Target, ribosome-binding factor A from Blattabacterium cuenoti: MNVLKKKKLLSILYIEMSQILNEDMRNNYCIQNLKNVIVTLIKIDMSSDINSMKIYIKIYPIFDKKIENFIVLRSNIYRKLLSKNLRYYVKKIPKLYFHVFNN

Starting binder, a nanobody: DVQLQESGGGSVQAGGSLTLSCTASGLTLGLPVMGWYRQAPGKERELIATINIFGNTYYKDSVQGRFIITRDNTGDNTKSTVTLQMNRLKPEDTAVYYCNTIDALTGKETWGQGTRVTVSS

A model of the two together, with the target as the first chain:
């Protein structure tokens, strides 16, 4: 994958993953738990073999282990949602690993 | 490298209003997380407000309903501007206000130099 295609892929992943997290947190966590929090994607590190991605997240206002657990448990759902937009760029959908920054 | 230009601030009587502005430039995607922290003398820096790429906001309880953070989408992929409208200011809002941004893709955090806000009773 040349440098220009890699930059475009990372941009698409950042936007799509950010949207998935934003919508999932709003619809499936914050409403049901009466919480007003923002989950923010900070960066993505993709492995050289494109088999995995580390997704770095910060929770505002403060780190919450329950939110971290919610996101980690739903990684397969996020992977499926990403696959709809990744099929033009990769042969294999990367496995997702989440890192949530502790404030 | 990301650069922050802060403006606004100054002195105002209690009950007054001020607007802070922060423009981040040199961004990878023009989609930064942006926000304001403040630090009063002898206190730790505290998060006041933040806004994500989708316009979702968080406010610290002590400013909720008085402060409004908004983002101006300019269409330039390397810049983003946010404003903090501060209404019904109180003496306890006196602090140095710091713009904070986290650049998309790189995750690089950049802090502004600070803007002094003084609210006299």
């Amino acid at each position: 994958m040349n440098v220009l295609k890699k930059k475009k892929l990372l941009s698409i992943l950042y936007i799509e993953m950010s949207q998935i997290l934003n919508e999932d947190m709003r619809n499936n966590y914050c409403i049901q738990n009466l919480k007003n929090v923002i989950v923010t994607l900070i960066k993505i590190d993709m492995s050289s073999d494109i088999n995995s991605m580390k997704i770095y997240i910060k929770i505002y206002p403060i780190f919450d282990k329950k939110i971290e657990n919610f996101i980690v448990l739903r990684s397969n759902i996020y992977r499926k949602l990403l696959s709809k937009n990744l099929r033009y760029y990769v042969k294999k959908i990367p496995k997702l690993y989440f890192h949530v920054f502790n404030n | 490298d990301v650069q922050l230009q802060e403006s606004g601030g100054g002195s105002v009587q209690a009950g007054g209003s001020l607007t802070l502005s922060c423009t981040a430039s040199g961004l990878t995607l023009g989609l930064p997380v942006m926000g304001w922290y403040r630090q009063a003398p002898g206190k730790e820096r505290e998060l006041i407000a933040t806004i994500n790429i989708f316009g979702n906001t968080y406010y610290k309880d002590s400013v909720q309903g008085r402060f409004i953070i908004t983002r101006d989408n300019t269409g330039d992929n390397t810049k983003s501007t946010v404003t903090l409208q501060m209404n019904r200011l109180k003496p306890e809002d006196t602090a140095v206000y710091y713009c904070n941004t986290i650049d998309a893709l790189t995750g690089k955090e950049t802090w502004g130099q600070g803007t002094r806000v003084t609210v006299s009773s």

The site spans a helical face of the target, including Leu10, Ser11, Tyr14, Ile15, Ser18 and Asn22, and strands carrying Ile38, Thr40, Ile42 and Tyr60, with Asn36 and Pro61 in loops. Numbering is sequential along each chain, not by an antibody scheme.

All structures and binding effects here are inferred by computation, not observed. Each variant is compared with the parent sequence, the best design so far, and every mutation is in the binder.

## Variant 1: position 58

Problem: Tyr58 in CDR2 rests against the target's Ile38 and Pro61. What happens on mutating Tyr58 to Asn?

Solution: The variant is predicted to bind far worse, with no reliable pose, so the parent stays. A small polar amide probably cannot cover this nonpolar patch as a ring does.

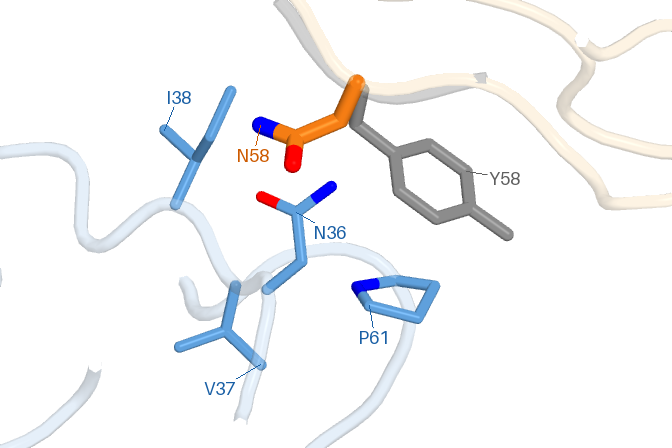
Tyr58 to Asn, overlaid on the parent's pose near Ile38 and Pro61, with the old side chain gray, the new one orange and target residues blue. Each close-up shows one of several predicted models, with close polar atoms joined by dashes; the description keeps to bonds found in a majority of the models.

## Variant 2: positions 33, 54 and 106

Problem: Val33 (CDR1) contacts target Thr40 and Tyr60, Phe54 (CDR2) covers Ser18, Gln19 and Asn22, and Thr106 (CDR3) grazes Lys43. How do Val33 to Ile, Phe54 to Lys and Thr106 to Tyr fare together?

Solution: They are far inferior by the score and are dropped. The binder cannot be placed with confidence, and no single mutation can be blamed.

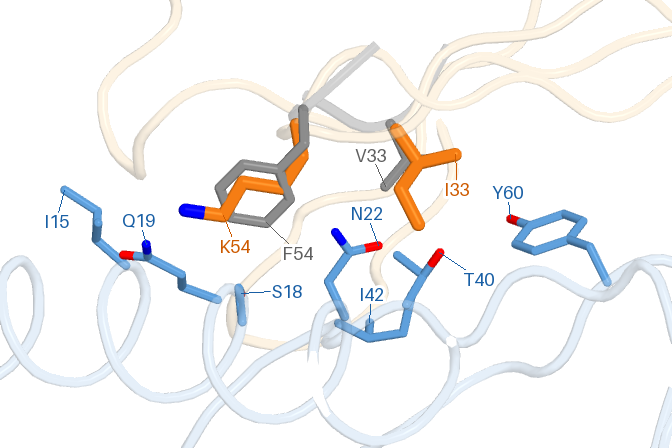
Phe54 to Lys and Val33 to Ile, overlaid on the parent's pose near target Ser18, Asn22, Thr40 and Tyr60.

## Variant 3: positions 29, 54 and 104

Problem: Leu29 (CDR1) touches target Ser11, Phe54 covers Ser18, Gln19 and Asn22, and Ala104 (CDR3) meets Tyr14. What follows from Leu29 to Phe, Phe54 to Val and Ala104 to Gly?

Solution: This variant is predicted to bind better and becomes the parent. Val54 keeps the ring's partners, while Phe29 and Gly104 only skim the target. Binder Tyr59 gains a backbone hydrogen bond to target Asn36, and binder Asn52 moves from Ile38 to Thr40. The binder may sit more comfortably, but the credit cannot be divided.

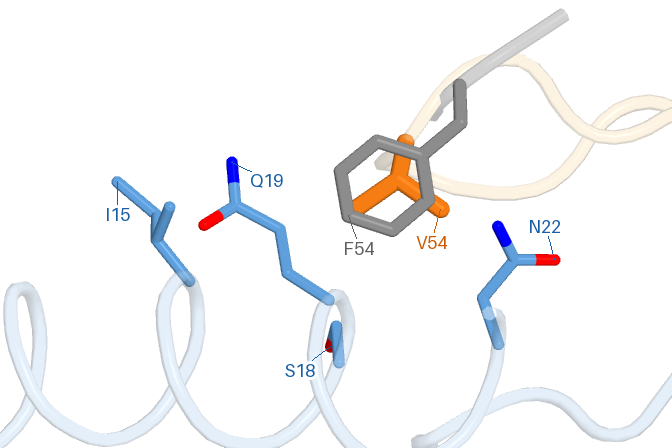
Phe54 to Val beside target Ile15, Ser18, Gln19 and Asn22.

## Variant 4: position 58

Problem: Tyr58 now lies against target Asn36, Ile38 and Pro61. What does Tyr58 to His do?

Solution: It is predicted to be very harmful and is discarded. His58 hydrogen-bonds to target Asn36 and touches Ile38, Tyr60 and Pro61, but binder Leu47 loses Pro61 and binder Leu105 loses Tyr14. The new bonds apparently cannot make up for a smaller, more polar ring.

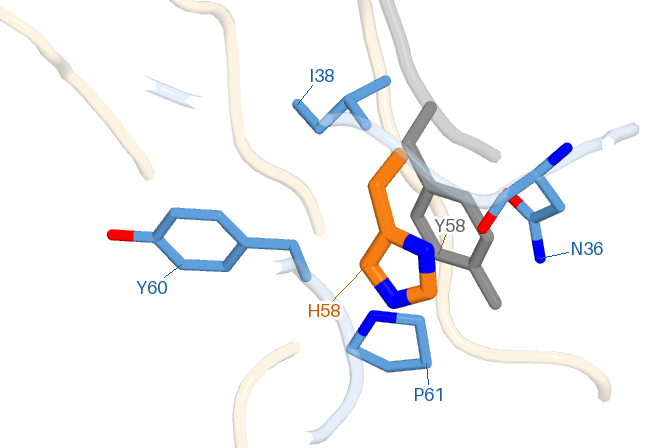
Tyr58 to His among target Asn36, Ile38, Tyr60 and Pro61.

## Variant 5: position 33

Problem: Val33 sits against target Thr40. What is the effect of Val33 to Arg?

Solution: Predicted binding is much worse, no dependable pose emerges, and the parent stands. A long, charged side chain probably fits poorly against these strands.

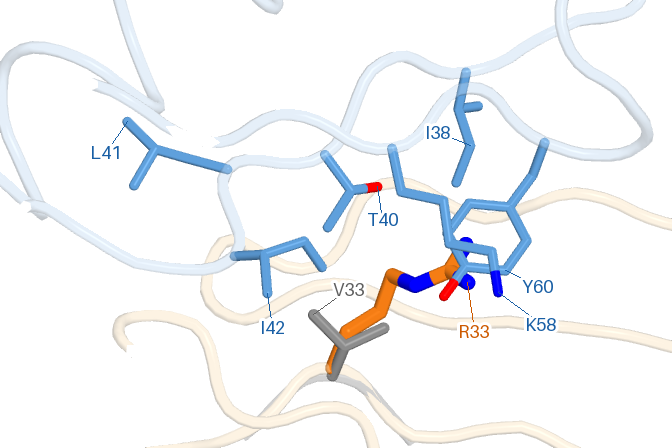
Val33 to Arg, overlaid on the parent's pose near target Thr40, Ile42, Lys58 and Tyr60.

## Variant 6: position 53

Problem: Ile53 in CDR2 contacts target Tyr14 and Ser18. How does Ile53 to Leu compare?

Solution: It is inferior by the score, so Ile53 stays. Leucine keeps both partners and adds Ile15, so the contacts do not explain the decline.

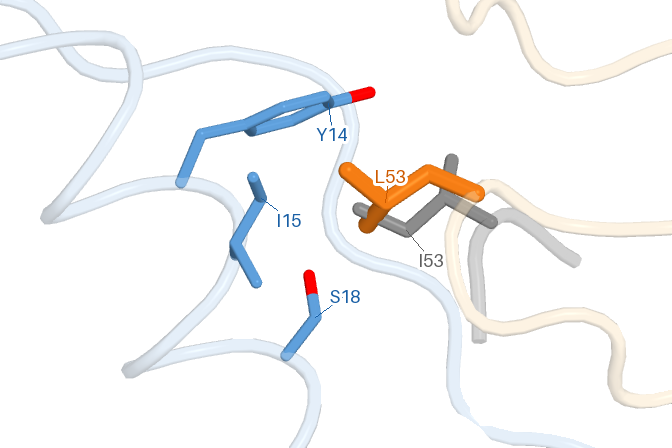
Ile53 to Leu beside target Tyr14, Ile15 and Ser18.

## Variant 7: position 30

Problem: Gly30 in CDR1 makes no lasting contact with the target. What comes of Gly30 to Leu?

Solution: The mutation is predicted to be helpful and is carried forward. Leu30 settles against target Ser11 and Tyr14. In the same loop, Thr28 gains a backbone hydrogen bond to target Lys7, Phe29 reaches Leu10, and Pro32 reaches Ile42, though some contacts elsewhere fade. The nonpolar side chain likely fills empty space and steadies CDR1 on the helix.

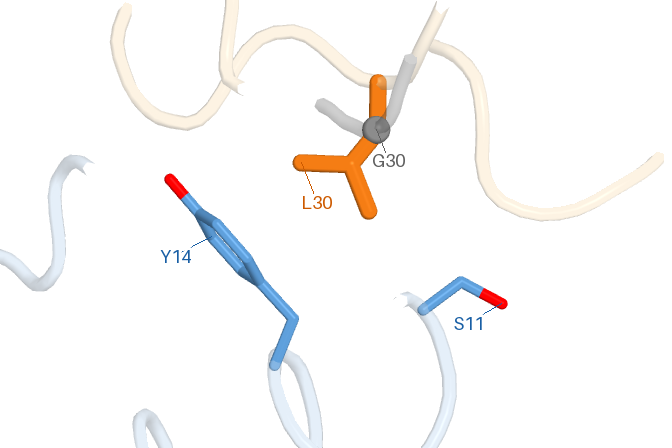
Gly30 to Leu beside target Ser11 and Tyr14.

## Variant 8: positions 29, 30 and 33

Problem: Phe29 touches target Lys7, Leu10, Ser11 and Tyr14, Leu30 touches Ser11 and Tyr14, and Val33 touches Tyr60. What about Phe29 to Leu, Leu30 to Gly and Val33 to Pro?

Solution: The combination is predicted to bind worse and is set aside. Leu29 keeps only Leu10 and Ser11, Gly30 just brushes Tyr14, and Pro33 meets Thr40 and Ile42. The backbone bond to target Lys7 disappears. Losing Leu30 plausibly contributes, given variant 7, but the mutations are not separated here.

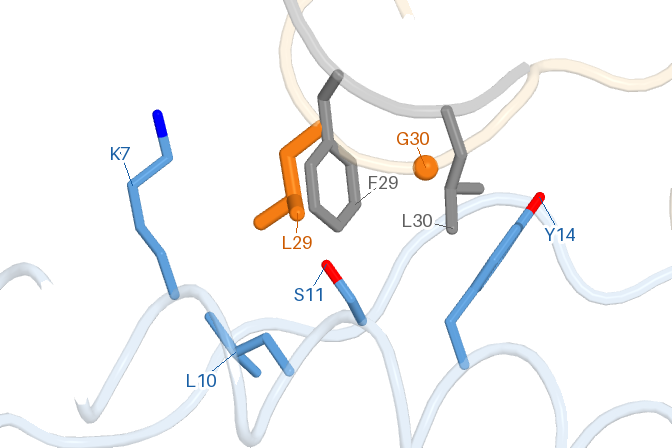
Phe29 to Leu and Leu30 to Gly near target Lys7, Leu10, Ser11 and Tyr14.

## Variant 9: positions 32, 58 and 107

Problem: Pro32 (CDR1) contacts target Tyr14 and Ile42, Tyr58 covers Asn36, Ile38 and Pro61, and Gly107 (CDR3) grazes Lys43 and Phe101. How do Pro32 to Ile, Tyr58 to Thr and Gly107 to Phe fare?

Solution: By the score they are far inferior, and none is kept. Ile32 retains proline's partners and Phe107 leans on Lys43, but Thr58 reaches only Ile38 and Tyr60. Uncovering target Pro61 is a plausible cause, though not an isolated one.

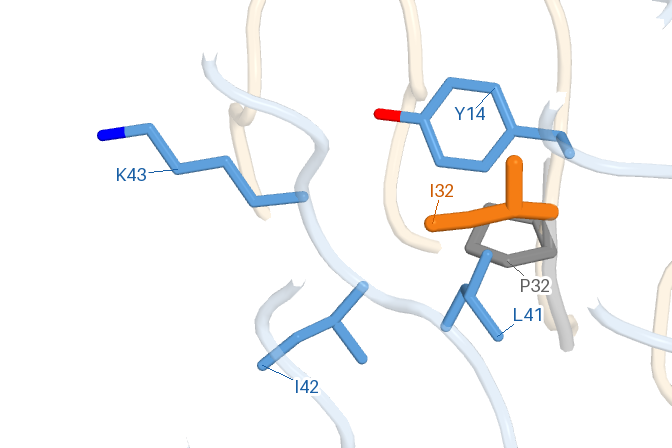
Pro32 to Ile near target Tyr14 and Ile42.

## Variant 10: position 58

Problem: Tyr58 covers target Asn36, Ile38 and Pro61. What happens with Tyr58 to Trp?

Solution: It is predicted to be harmless but no real gain, so tyrosine stays. Trp58 covers the same residues and hydrogen-bonds to the backbone of Asn36. Either large aromatic ring seems to serve.

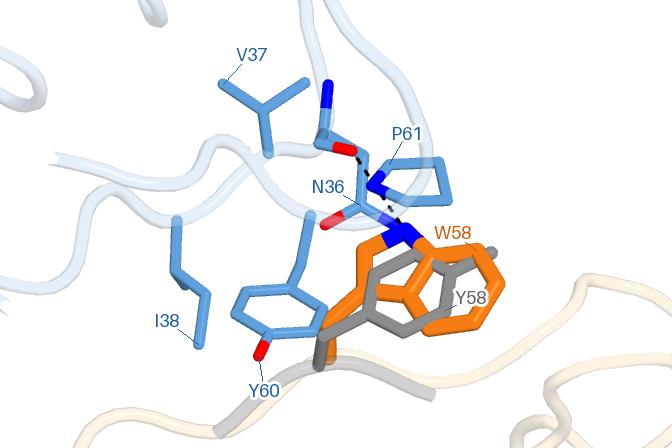
Tyr58 to Trp near target Asn36, Ile38 and Pro61.

## Variant 11: positions 52, 58 and 105

Problem: Asn52 (CDR2) touches target Thr40, Tyr58 covers Asn36, Ile38 and Pro61, and Leu105 (CDR3) skims Lys7, Leu10 and Lys43. What results from Asn52 to Tyr, Tyr58 to Trp and Leu105 to Ile?

Solution: The variant is predicted to bind far worse, lacks a trustworthy pose and is rejected. Trp58 alone is tolerated, so suspicion falls on the other mutations or the combination. Tyr52 may be too bulky.

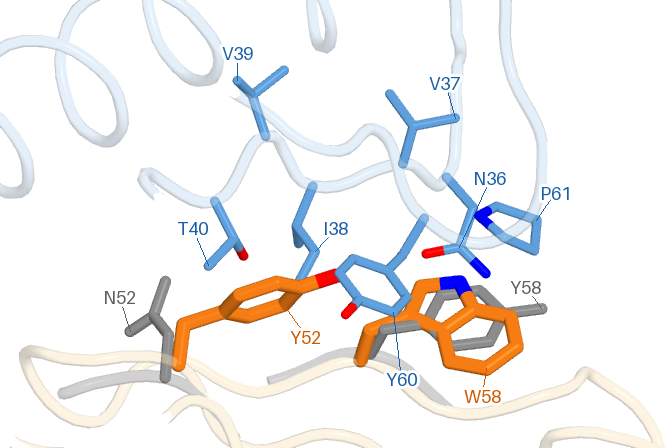
Tyr58 to Trp and Asn52 to Tyr, overlaid on the parent's pose near target Ile38, Thr40 and Pro61.

## Variant 12: position 58

Problem: With Tyr58 against target Asn36, Ile38 and Pro61, how does Tyr58 to Leu perform?

Solution: It is inferior by the score and is not adopted. Leu58 keeps those partners and adds Val37. It costs less than Asn or His, suggesting that nonpolar bulk helps but a broad ring fits better.

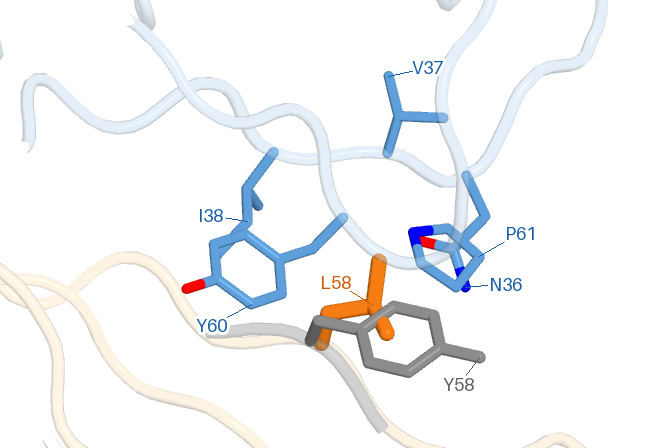
Tyr58 to Leu near target Asn36, Val37, Ile38 and Pro61.

## Variant 13: position 32

Problem: Pro32 lies against target Tyr14 and Ile42. What does Pro32 to Asn do?

Solution: This is predicted to be very harmful, and proline remains. Asn32 only brushes Tyr14, while binder Leu30 loses Tyr14 and binder Ile53 loses Ile15. Proline probably supplies both a nonpolar surface and a rigid loop shape.

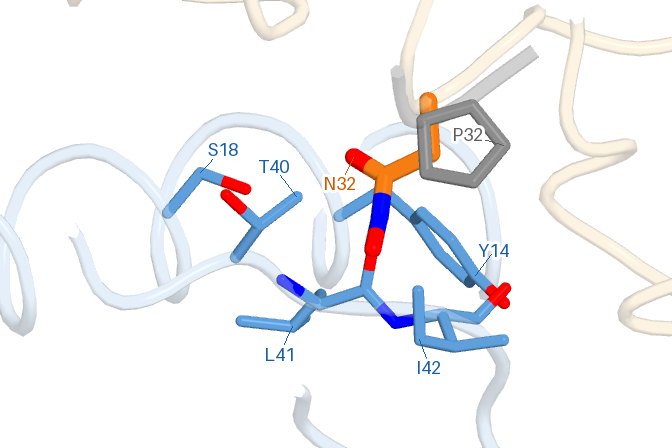
Pro32 to Asn near target Tyr14 and Ile42.

## Variant 14: position 106

Problem: Thr106 grazes target Lys43. What is the effect of Thr106 to Glu?

Solution: The two are about level by the score, so the parent stays. Glu106 also just grazes Lys43, without a salt bridge. This position is probably too peripheral for the charge to matter.

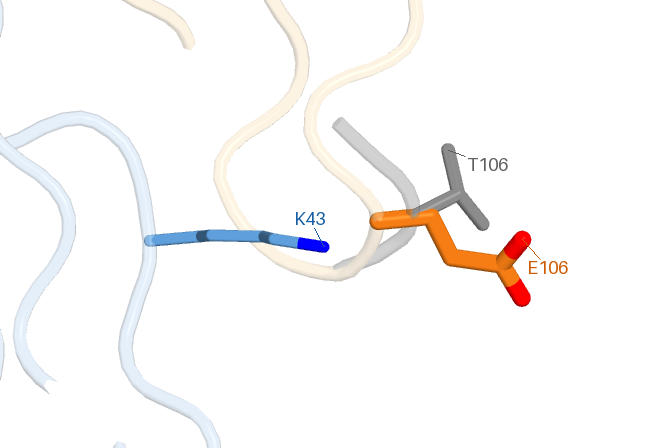
Thr106 to Glu beside target Lys43.

## Variant 15: position 58

Problem: Tyr58 contacts target Asn36, Ile38 and Pro61. How does Tyr58 to Asn fare in the current parent?

Solution: Again predicted binding is far worse, the pose is uncertain, and the mutation is dropped. The gains elsewhere apparently cannot replace this ring.

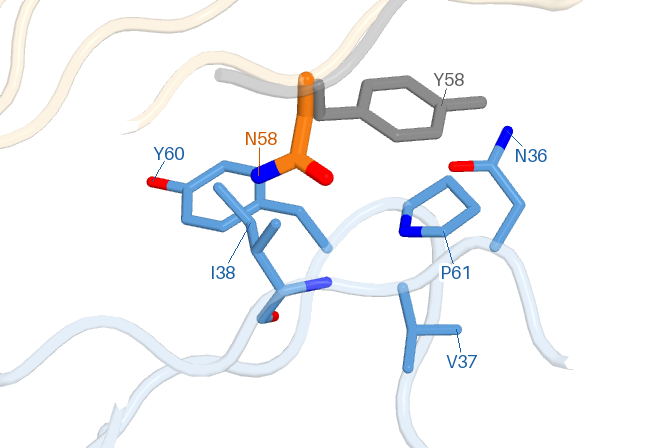
Tyr58 to Asn, overlaid on the parent's pose near target Asn36, Ile38 and Pro61.

## Variant 16: position 30

Problem: Leu30 rests on target Ser11 and Tyr14. What follows from Leu30 to Ile?

Solution: The swap is predicted to be neutral, and leucine is retained. Ile30 touches the same residues, so nonpolar bulk seems to matter more here than branching.

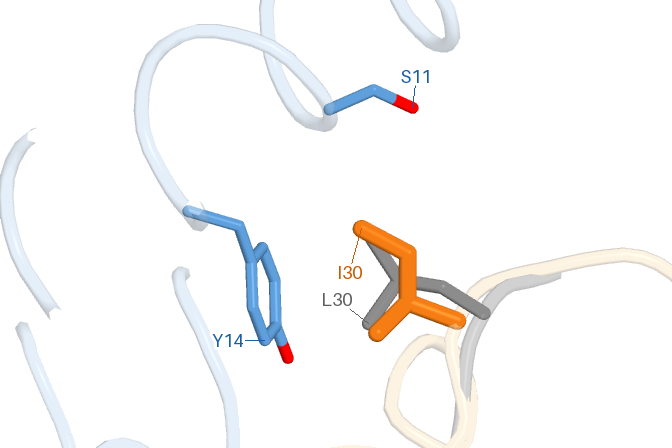
Leu30 to Ile beside target Ser11 and Tyr14.

## Variant 17: position 52

Problem: Asn52 touches target Thr40. What happens on mutating Asn52 to Gln?

Solution: The variant is predicted to bind better and becomes the parent. Gln52 hydrogen-bonds to target Asn22, Thr40 and the backbone of Val39, and lies against Ile38 and Thr40. The extra methylene likely lets the amide bridge helix and strand.

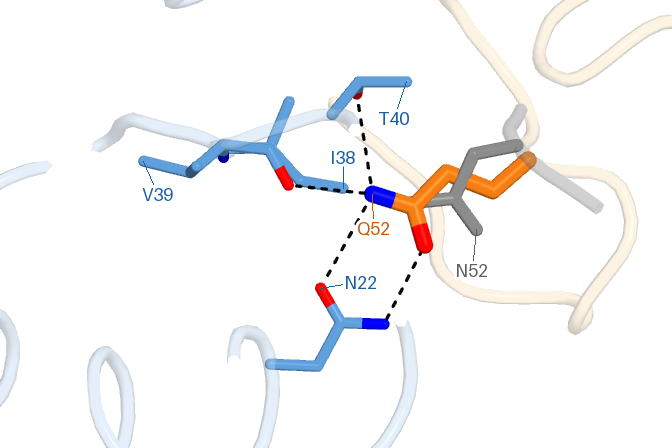
Asn52 to Gln among target Asn22, Ile38, Val39 and Thr40.

## What the target wants

The best design is variant 17, far superior to the start by the score and with a confidently modelled interface. It carries Leu29 to Phe, Gly30 to Leu, Asn52 to Gln, Phe54 to Val and Ala104 to Gly.

Final sequence: DVQLQESGGGSVQAGGSLTLSCTASGLTFLLPVMGWYRQAPGKERELIATIQIVGNTYYKDSVQGRFIITRDNTGDNTKSTVTLQMNRLKPEDTAVYYCNTIDGLTGKETWGQGTRVTVSS

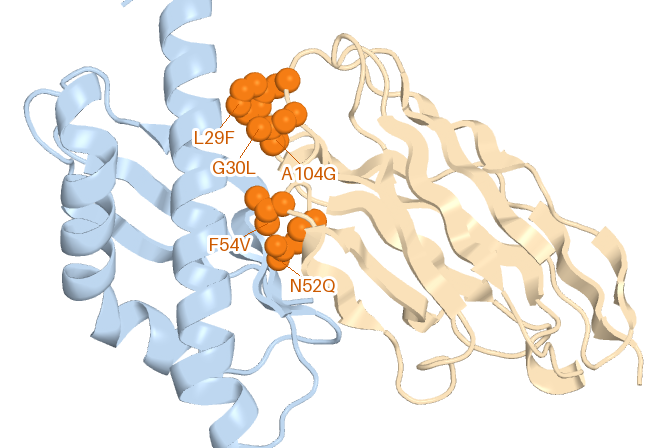
The final complex, with the target pale blue, the binder pale orange and side chains that differ from the start as orange spheres.

The predictions favor a large aromatic residue, Tyr or Trp, at binder position 58 over target Ile38 and Pro61. They favor Leu or Ile at 30 against Ser11 and Tyr14, proline at 32 against Tyr14 and Ile42, and glutamine at 52 to reach Asn22, Val39 and Thr40. Binder Val33 and Ile53 are best retained. Phe29 and Val54 line the target's helix, though their separate worth is untested.

The predictions argue against small or strongly polar replacements at 58, Asn at 32 and Arg at 33. Added contacts alone are no assurance of better predicted binding: hydrogen bonds appear most useful where the nonpolar packing stays intact.